The target was an HTH marR-type domain-containing protein from Alphaproteobacteria.

Target sequence: MDQAPIIPLLEAIELFKCSTPMFQSKFDYAILVLVAGAERRSEDCTMTQIQRRLGVSYPTARRAIQRLVDVKIVKISSSQEDSRSTCLVFTENGRQKFGQFADQVSLEFTRLKPVLSA

Starting binder sequence: SEEEKLQMILEKVAEVMREVRKFKKEHPNASEEELEEFLFKKGDEAYDELMGDGVNEHLLGPLLYHLGYEIVLSEPN

Backbone model:
């Protein structure tokens, strides 16, 4: 099997992991995807939505969120719908880093289709 | 070997992507949120299966969620 299409993707993943040292669990990426989706839709990404959409307990979600906050890729902000509620948003640096990573994944997507269909 | 682990990850990702495509085709009125929920459910199952086989989960998340998200956002029903 020709592995050339996947090598650039693995390198991009490793670079992103090195720049976000708290990246340790499957929920780290899933939470960032949820934050990006909420931002695209101009919606709040709340703790309740993270728990519901990932199917995880509050302690599990809180630990993953705290790791992402600690490395400053995201931050806690007030909900637009309820100012007493909190939501998760990208920092400017985090938006840039995650966006660069997401662009690289998308670039390599067509190279992975033949490998993934085999 | 590392090559075998990579192949197992790729096969699992391909399996989940096929399931997401099938779900999207079978549910043309599903919202983006419903499609995302399905992807996360299948992704969690894939993680558990690979963890049971001792495969490094660090590669699975980026491949699974970003590529699965392309299906959710980009492909027509």
């Amino acid at each position: 099997m020709d592995q050339a299409p996947i090598i650039p993707l693995l390198e991009a993943i490793e670079l992103f992991k090195c720049s976000t040292p708290m990246f340790q669990s499957k929920f780290d990426y899933a939470i960032l995807v949820l934050v990006a989706g909420a931002e695209r839709r101009s919606e709040d990404c709340t703790m309740t939505q993270i728990q519901r959409r990932l199917g995880v307990s509050y302690p599990t979600a809180r630990r993953a969120i705290q790791r992402l906050v600690d490395v400053k890729i995201v931050k806690i902000s007030s909900s637009q719908e309820d100012s007493r509620s909190t939501c998760l948003v990208f920092t400017e640096n985090g938006r840039q880093k995650f966006g660069q990573f997401a662009d690289q994944v998308s670039l390599e997507f067509t190279r992975l289709k033949p490998v993934l269909s085999a | 070997s590392e090559e075998e682990k990579l192949q197992m990850i790729l096969e699992k990702v391909a399996e989940v992507m096929r399931e997401v495509r099938k779900f999207k085709k079978e549910h043309p009125n599903a919202s983006e949120e419903e499609l995302e929920e399905f992807l996360f459910k299948k992704g969690d199952e894939a993680y558990d299966e690979l963890m049971g086989d001792g495969v490094n989960e660090h590669l699975l998340g980026p491949l699974l969620y970003h590529l699965g998200y392309e299906i959710v956002l980009s492909e027509p029903n």

All structures and binding outcomes were computed, and none was measured.

## Trial 1

M17L/P62S changed binder M17 (helix 1), which contacted target F109, and P62 (helix 3), which rested against target F23, Y29 and F101. The pair was predicted to hurt binding relative to the starting design. No reliable complex emerged; a small, polar serine may suit that aromatic patch poorly.

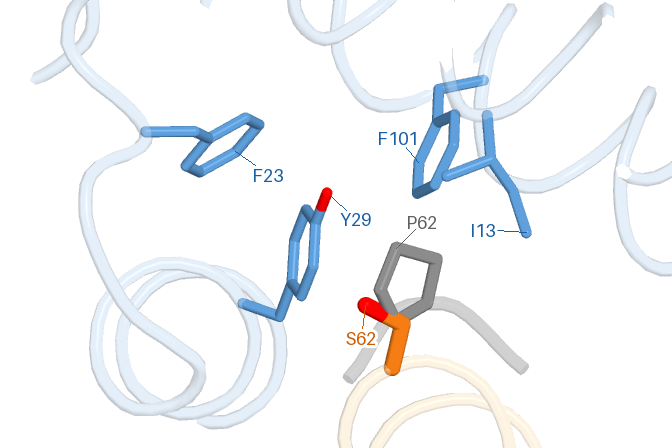
P62S with target I13, F23, Y29 and F101, showing the old side chain in gray, the new in orange and target residues in blue. Throughout, dashed lines are the polar contacts of just the one model drawn; only those that persist from model to model count as bonds in the text.

## Trial 2

F40E/H66S replaced F40 (helix 2), lying against target A30, L34 and L54, and H66 (helix 3), against target F98, F101, A102 and V105. The variant's predicted hold was looser than that of the running best. Its placement was uncertain, plausibly because both substitutions removed rings from nonpolar surfaces.

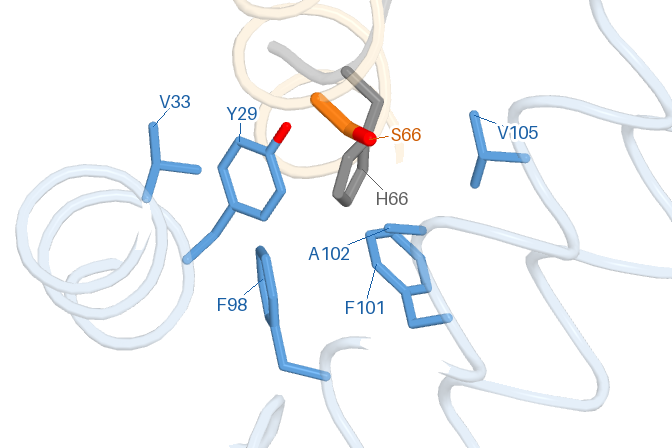
H66S with target Y29, V33, F98, F101, A102 and V105.

## Trial 3

E57M/L59F altered helix 3, where E57 grazed target Q24 and L59 contacted target L10. In the model, the pair disfavored complex formation. No dependable structure resulted, although phenylalanine may have been too bulky at position 59.

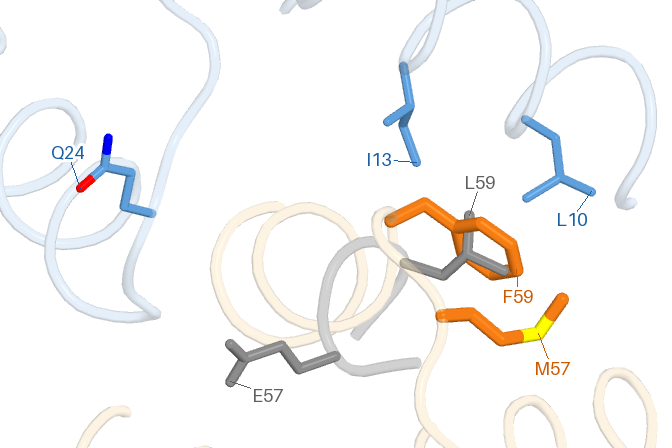
E57M/L59F with target L10, I13 and Q24.

## Trial 4

P62I/L63M replaced P62, on the target's aromatic patch, and L63, which touched target L9 and I13. The variant was predicted to associate more readily and became the running best. I62 met target Y29 and V105, while M63 kept target L9 and reached F109. Isoleucine may have added nonpolar bulk and restored a backbone NH, and flexible methionine may have fitted alongside it, but their contributions were not separated.

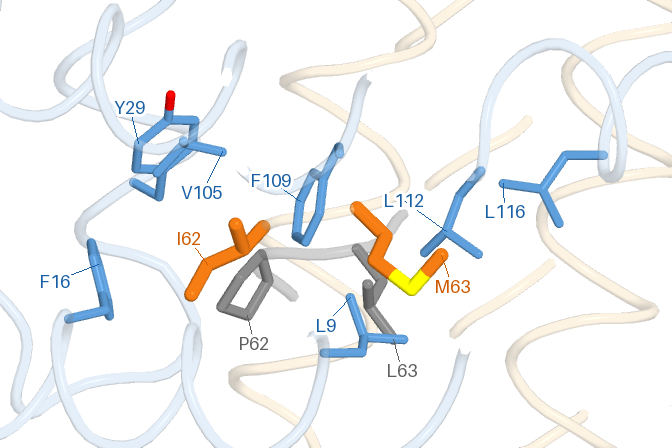
P62I/L63M with target L9, Y29, V105 and F109.

## Trial 5

E36D/E37Q modified helix 2. E36 formed salt bridges with target R41 and R53 and touched L34, while E37 lay against target R53. The variant lost heavily on predicted affinity and could not be placed reliably. Shortening one acid and neutralizing the other probably weakened pairing with the arginines.

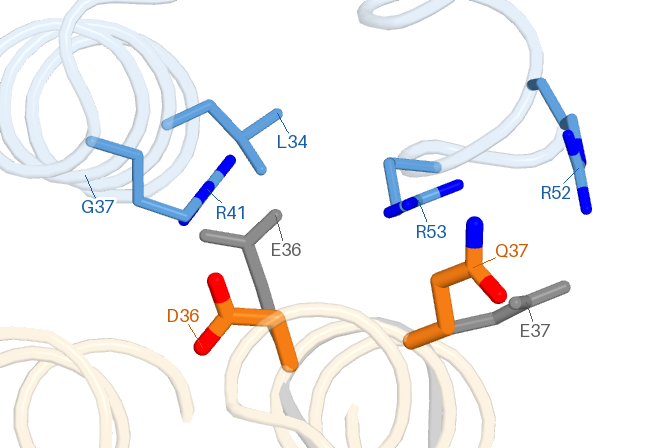
E36D/E37Q superposed on the earlier design's pose, with target L34, R41, R52 and R53.

## Trial 6

L6F/R21H changed helix 1, where L6 brushed target I6 and R21 hydrogen-bonded to target S117. Evaluation predicted that the pair hurt binding. F6 settled against target I6, but H21 had no persistent partner and binder M17 lost target L116. These losses may have outweighed the added packing.

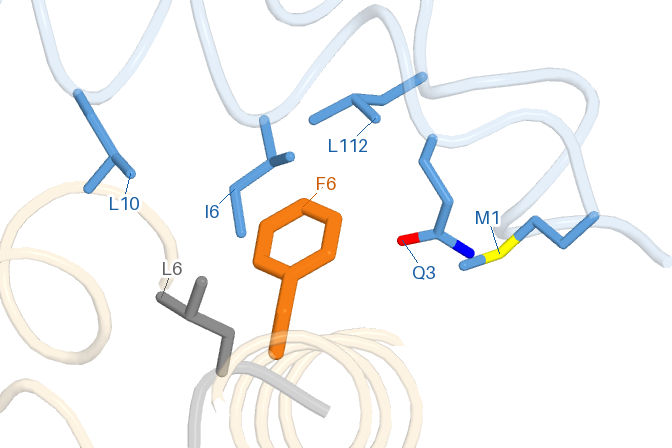
L6F with target M1, Q3, I6 and L10.

## Trial 7

L6V/E36R shortened L6, near target I6, and reversed the charge of E36, the partner of target R41 and R53. The computed hold was far looser, with no credible binding geometry. Repulsion among the arginines was a likely cause.

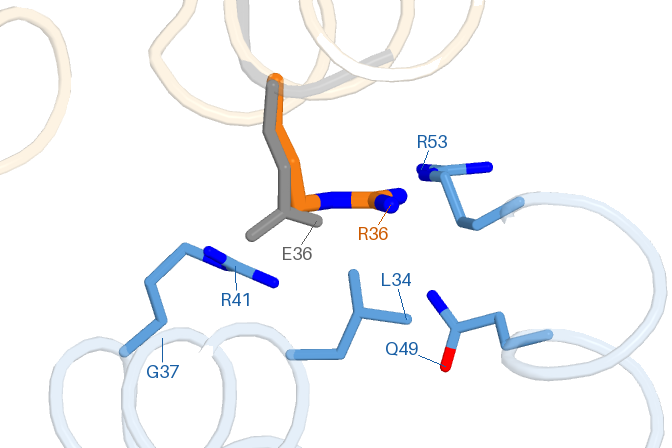
E36R superposed on the earlier design's pose, with target L34, R41 and R53.

## Trial 8

I62L/Y65I replaced I62, against target Y29 and V105, and Y65, over target A30. The pair appeared to disfavor complex formation strongly in the model. No trustworthy structure was obtained; altered branching at position 62 or loss of the ring at 65 could have spoiled the fit.

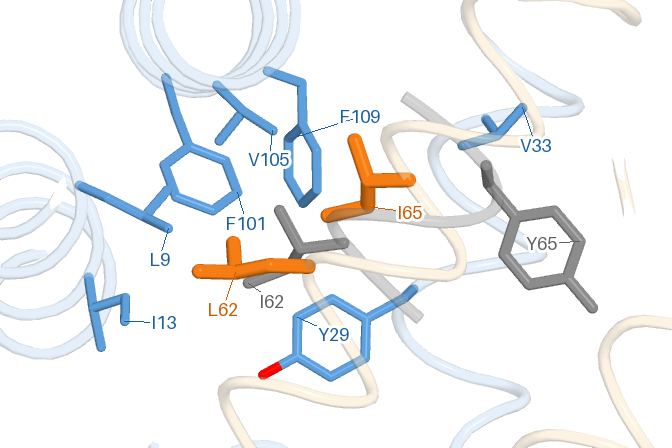
I62L/Y65I with target Y29, V33, F101 and V105.

## Trial 9

E33D/Y47G changed helix 2. E33 paired with target R53 but sat near like-charged target E43, and Y47 leaned on target K26. The variant was expected to associate far less readily, and its position was unresolved. Glycine, which removes side-chain packing and tends to destabilize helices, was the likelier liability.

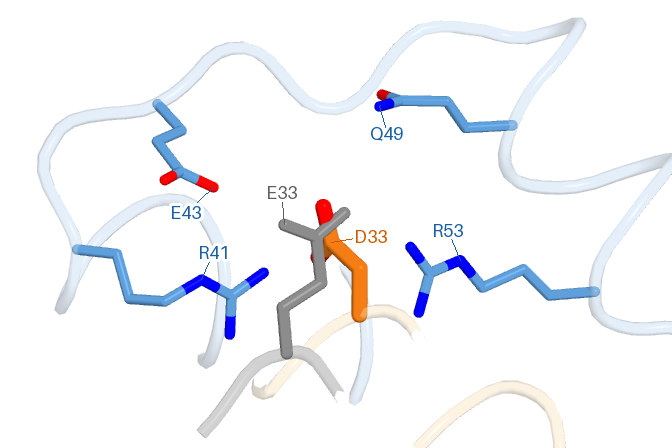
E33D with target R41, E43, Q49 and R53.

## Trial 10

E32D/N56E altered E32 (helix 2), salt-bridged to target R40 and R41, and loop residue N56, which had no steady partner. The variant lost on predicted affinity. Without a reliable complex, the effects of the shorter acid and the added loop charge could not be distinguished.

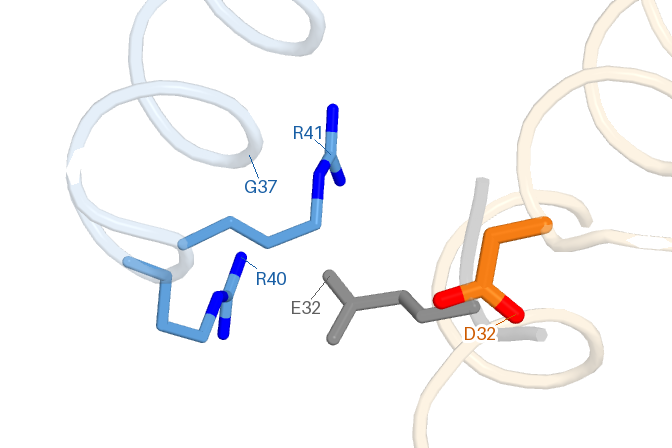
E32D with target G37, R40 and R41.

## Trial 11

L10I/E37Q replaced L10 (helix 1), touching target M1 and I6, and E37, beside target R53. The pair was predicted to hurt binding severely and gave no dependable arrangement. E37Q also accompanied the large decline in trial 5, suggesting a role for that charge, though it was never tested alone.

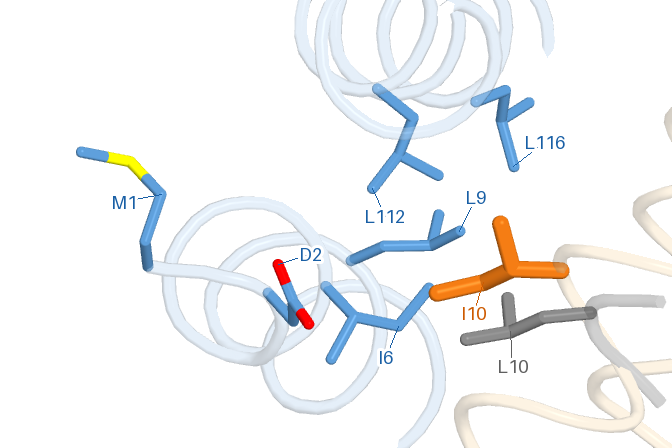
L10I with target M1, I6, L9 and L116.

## Trial 12

M51S/E70I changed loop residue M51, which skimmed target K26, and E70 (helix 3), which hydrogen-bonded to target S106 and paired with K113. The modelled hold was neither firmer nor looser, so the running best stood. S51 made no lasting contact, and I70 rested on target F109. Nonpolar packing may have offset the lost polar bonds.

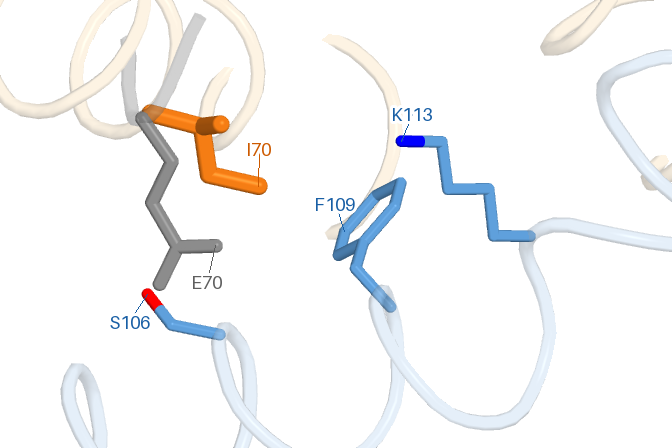
E70I with target S106, F109 and K113.

## Trial 13

E32F/E33D replaced the acids paired with target R40/R41 and R53, respectively. Predicted complex formation was essentially unaffected, and neither substitution was kept. F32 lay against target R41, while D33 formed salt bridges with target R52 and R53 and hydrogen-bonded to the R53 backbone. These gains may have compensated for the salt bridges lost at position 32. Tolerance of D33 here also pointed toward Y47G in trial 9.

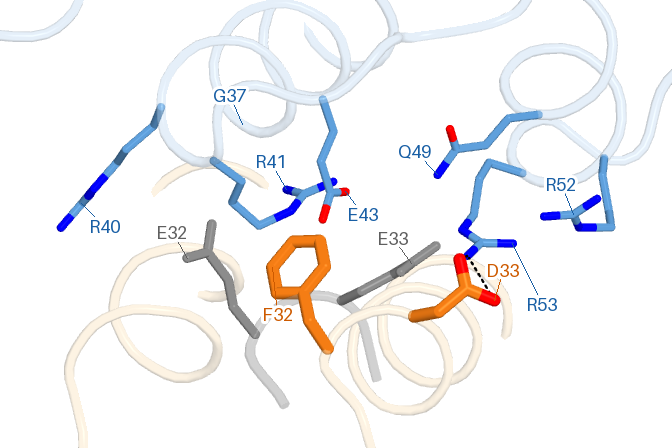
E32F/E33D with target R40, R41, R52 and R53.

## Trial 14

E33K/D44Q changed E33, between target E43 and R53, and D44 (helix 2), which only grazed target L54 and G55. The variant was predicted to associate far more readily and became the running best, retaining I62 and M63. K33 formed a salt bridge with target E43, apparently turning repulsion into attraction. Q44 hydrogen-bonded to the backbone of target R52 and R53 and nestled against L54 and G55. Unlike aspartate, the longer amide can donate hydrogen bonds, so either substitution or both could explain the gain.

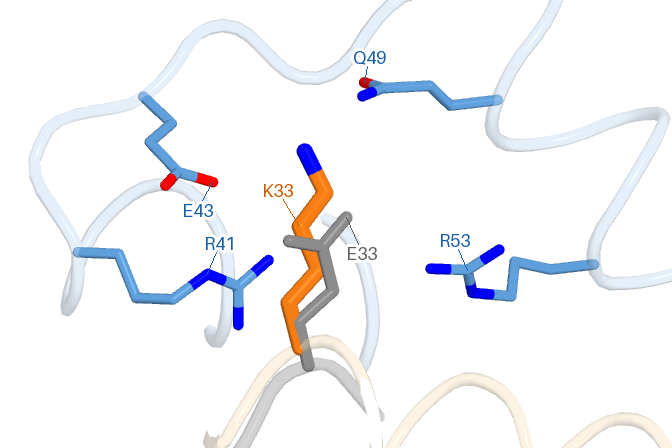
E33K with target R41, E43, Q49 and R53.

## Trial 15

M51A/G61S altered M51, then without a steady partner, and G61 (helix 3), marginally touching target Y29. The variant roughly tied on predicted affinity and was not retained. A51 stayed unengaged, and S61 hydrogen-bonded to the backbone of target K26. The cost of displacing water may have cancelled that bond's benefit.

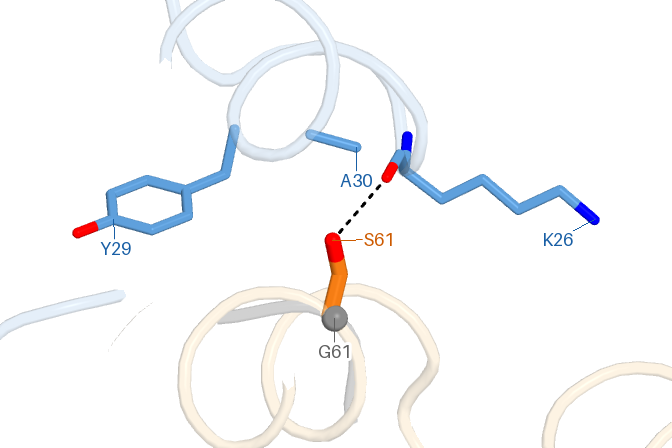
G61S with target K26, Y29 and A30.

## Trial 16

L10E/N56M replaced binder L10, against target M1 and I6, and N56, which brushed target L10. The pair was computed to hurt binding greatly. The binder shifted, with E10 contacting target P5, I6 and L116 and hydrogen-bonding to the I6 backbone, and M56 meeting target I13 and E14. Burying a charge on this nonpolar surface probably cost more than the new contacts returned.

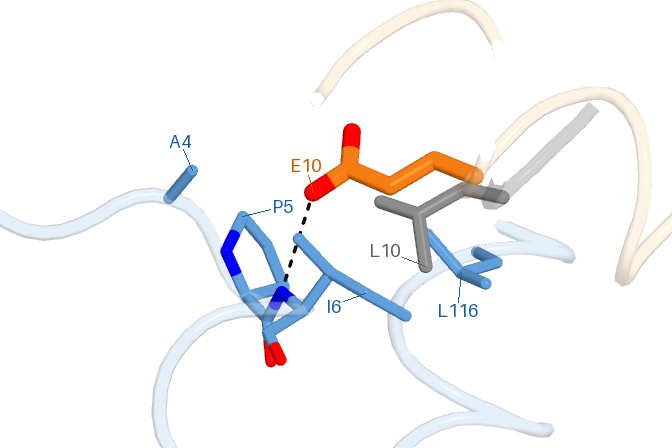
L10E with target A4, P5, I6 and L116, the old binder superposed on the new pose.

## Trial 17

E3Q/Q44R changed E3 (helix 1), which made a backbone hydrogen bond with target Q3, and Q44, bonded to the backbone of target R52 and R53. The predicted hold was about unchanged, and the running best remained. Binder Q3 preserved its bond, while R44 kept the bond to target R53 and contact with L54. Another long hydrogen-bond donor apparently sufficed at position 44.

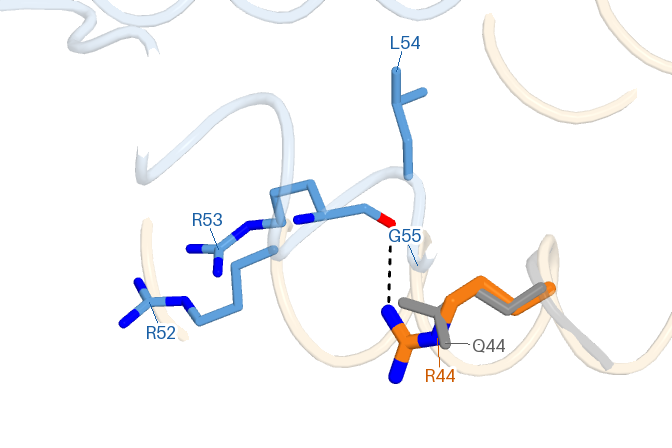
Q44R with target R52, R53, L54 and G55.

## Trial 18

F40E/Y65L replaced F40, against target A30, V33, L34 and R53, and Y65, over target A30. The model indicated that the pair strongly disfavored complex formation, and it yielded no reliable geometry. Together with trials 2 and 8, this suggested that both rings helped cover this largely nonpolar target helix.

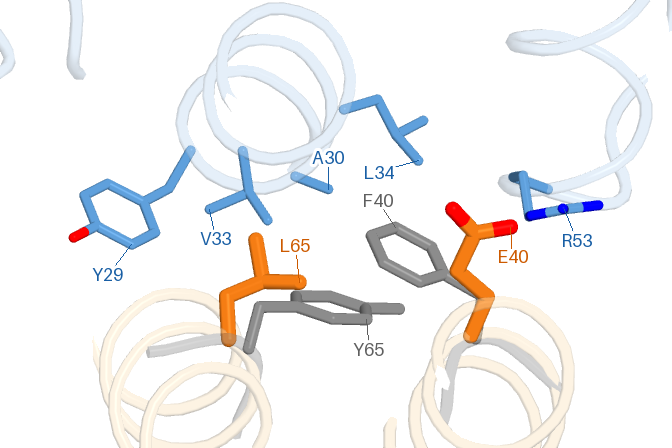
F40E/Y65L superposed on the earlier design's pose, with target A30, V33, L34 and R53.

## Trial 19

M17E/L59I altered M17, touching target L116, and L59, against target I6, L9 and L10. The variant was predicted to associate far less readily. The binder moved, E17 formed a salt bridge with target K113, and I59 only grazed target L10. The salt bridge apparently could not repay the lost nonpolar packing.

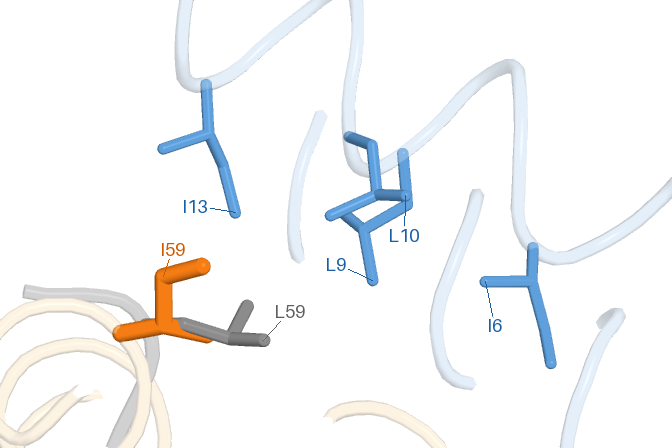
L59I with target I6, L9, L10 and I13.

## Final design and target preferences

The best design, from trial 14, carried E33K/D44Q/P62I/L63M. It had a confidently modelled interface and was predicted to bind far better than the starting design.

Final binder sequence: SEEEKLQMILEKVAEVMREVRKFKKEHPNASEKELEEFLFKKGQEAYDELMGDGVNEHLLGIMLYHLGYEIVLSEPN

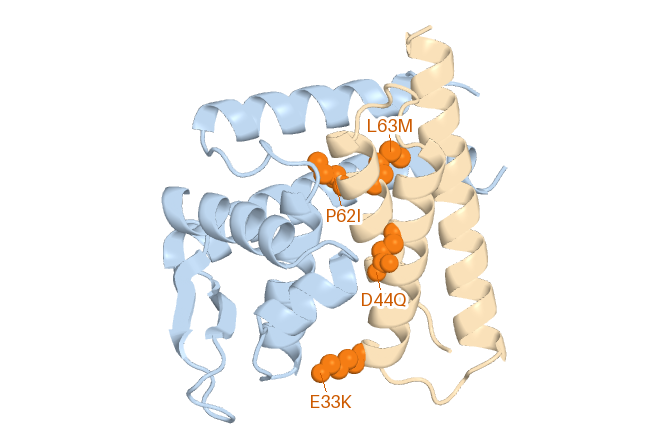
The final complex, with the target in pale blue, the binder in pale orange and side chains differing from the start as orange spheres.

Substitutions were tested in pairs, so individual preferences remained inferences. The predictions favored a closely fitted nonpolar core, with binder L10 and L59 against the target's N-terminal region, I62 against target I13, F23, Y29, F101 and V105, and M63 against target I6, L9 and L116. They also favored rings at binder F40, Y47, Y65 and H66, the last hydrogen-bonding to target Y29 and S106.

On helix 2, the favored pattern was glutamate at 36 and 37 facing the target's arginines, lysine at 33 facing target E43, and a long hydrogen-bond donor at 44 reaching the target backbone around R53. Positions 3, 51, 61 and 70 appeared more permissive. The predictions argued against acids at nonpolar positions 10, 17 and 40, a shortened or positive side chain at 36, and glycine at 47. Even isomeric swaps at 10, 59 and 62 accompanied large predicted losses, suggesting that shape mattered as well as hydrophobicity.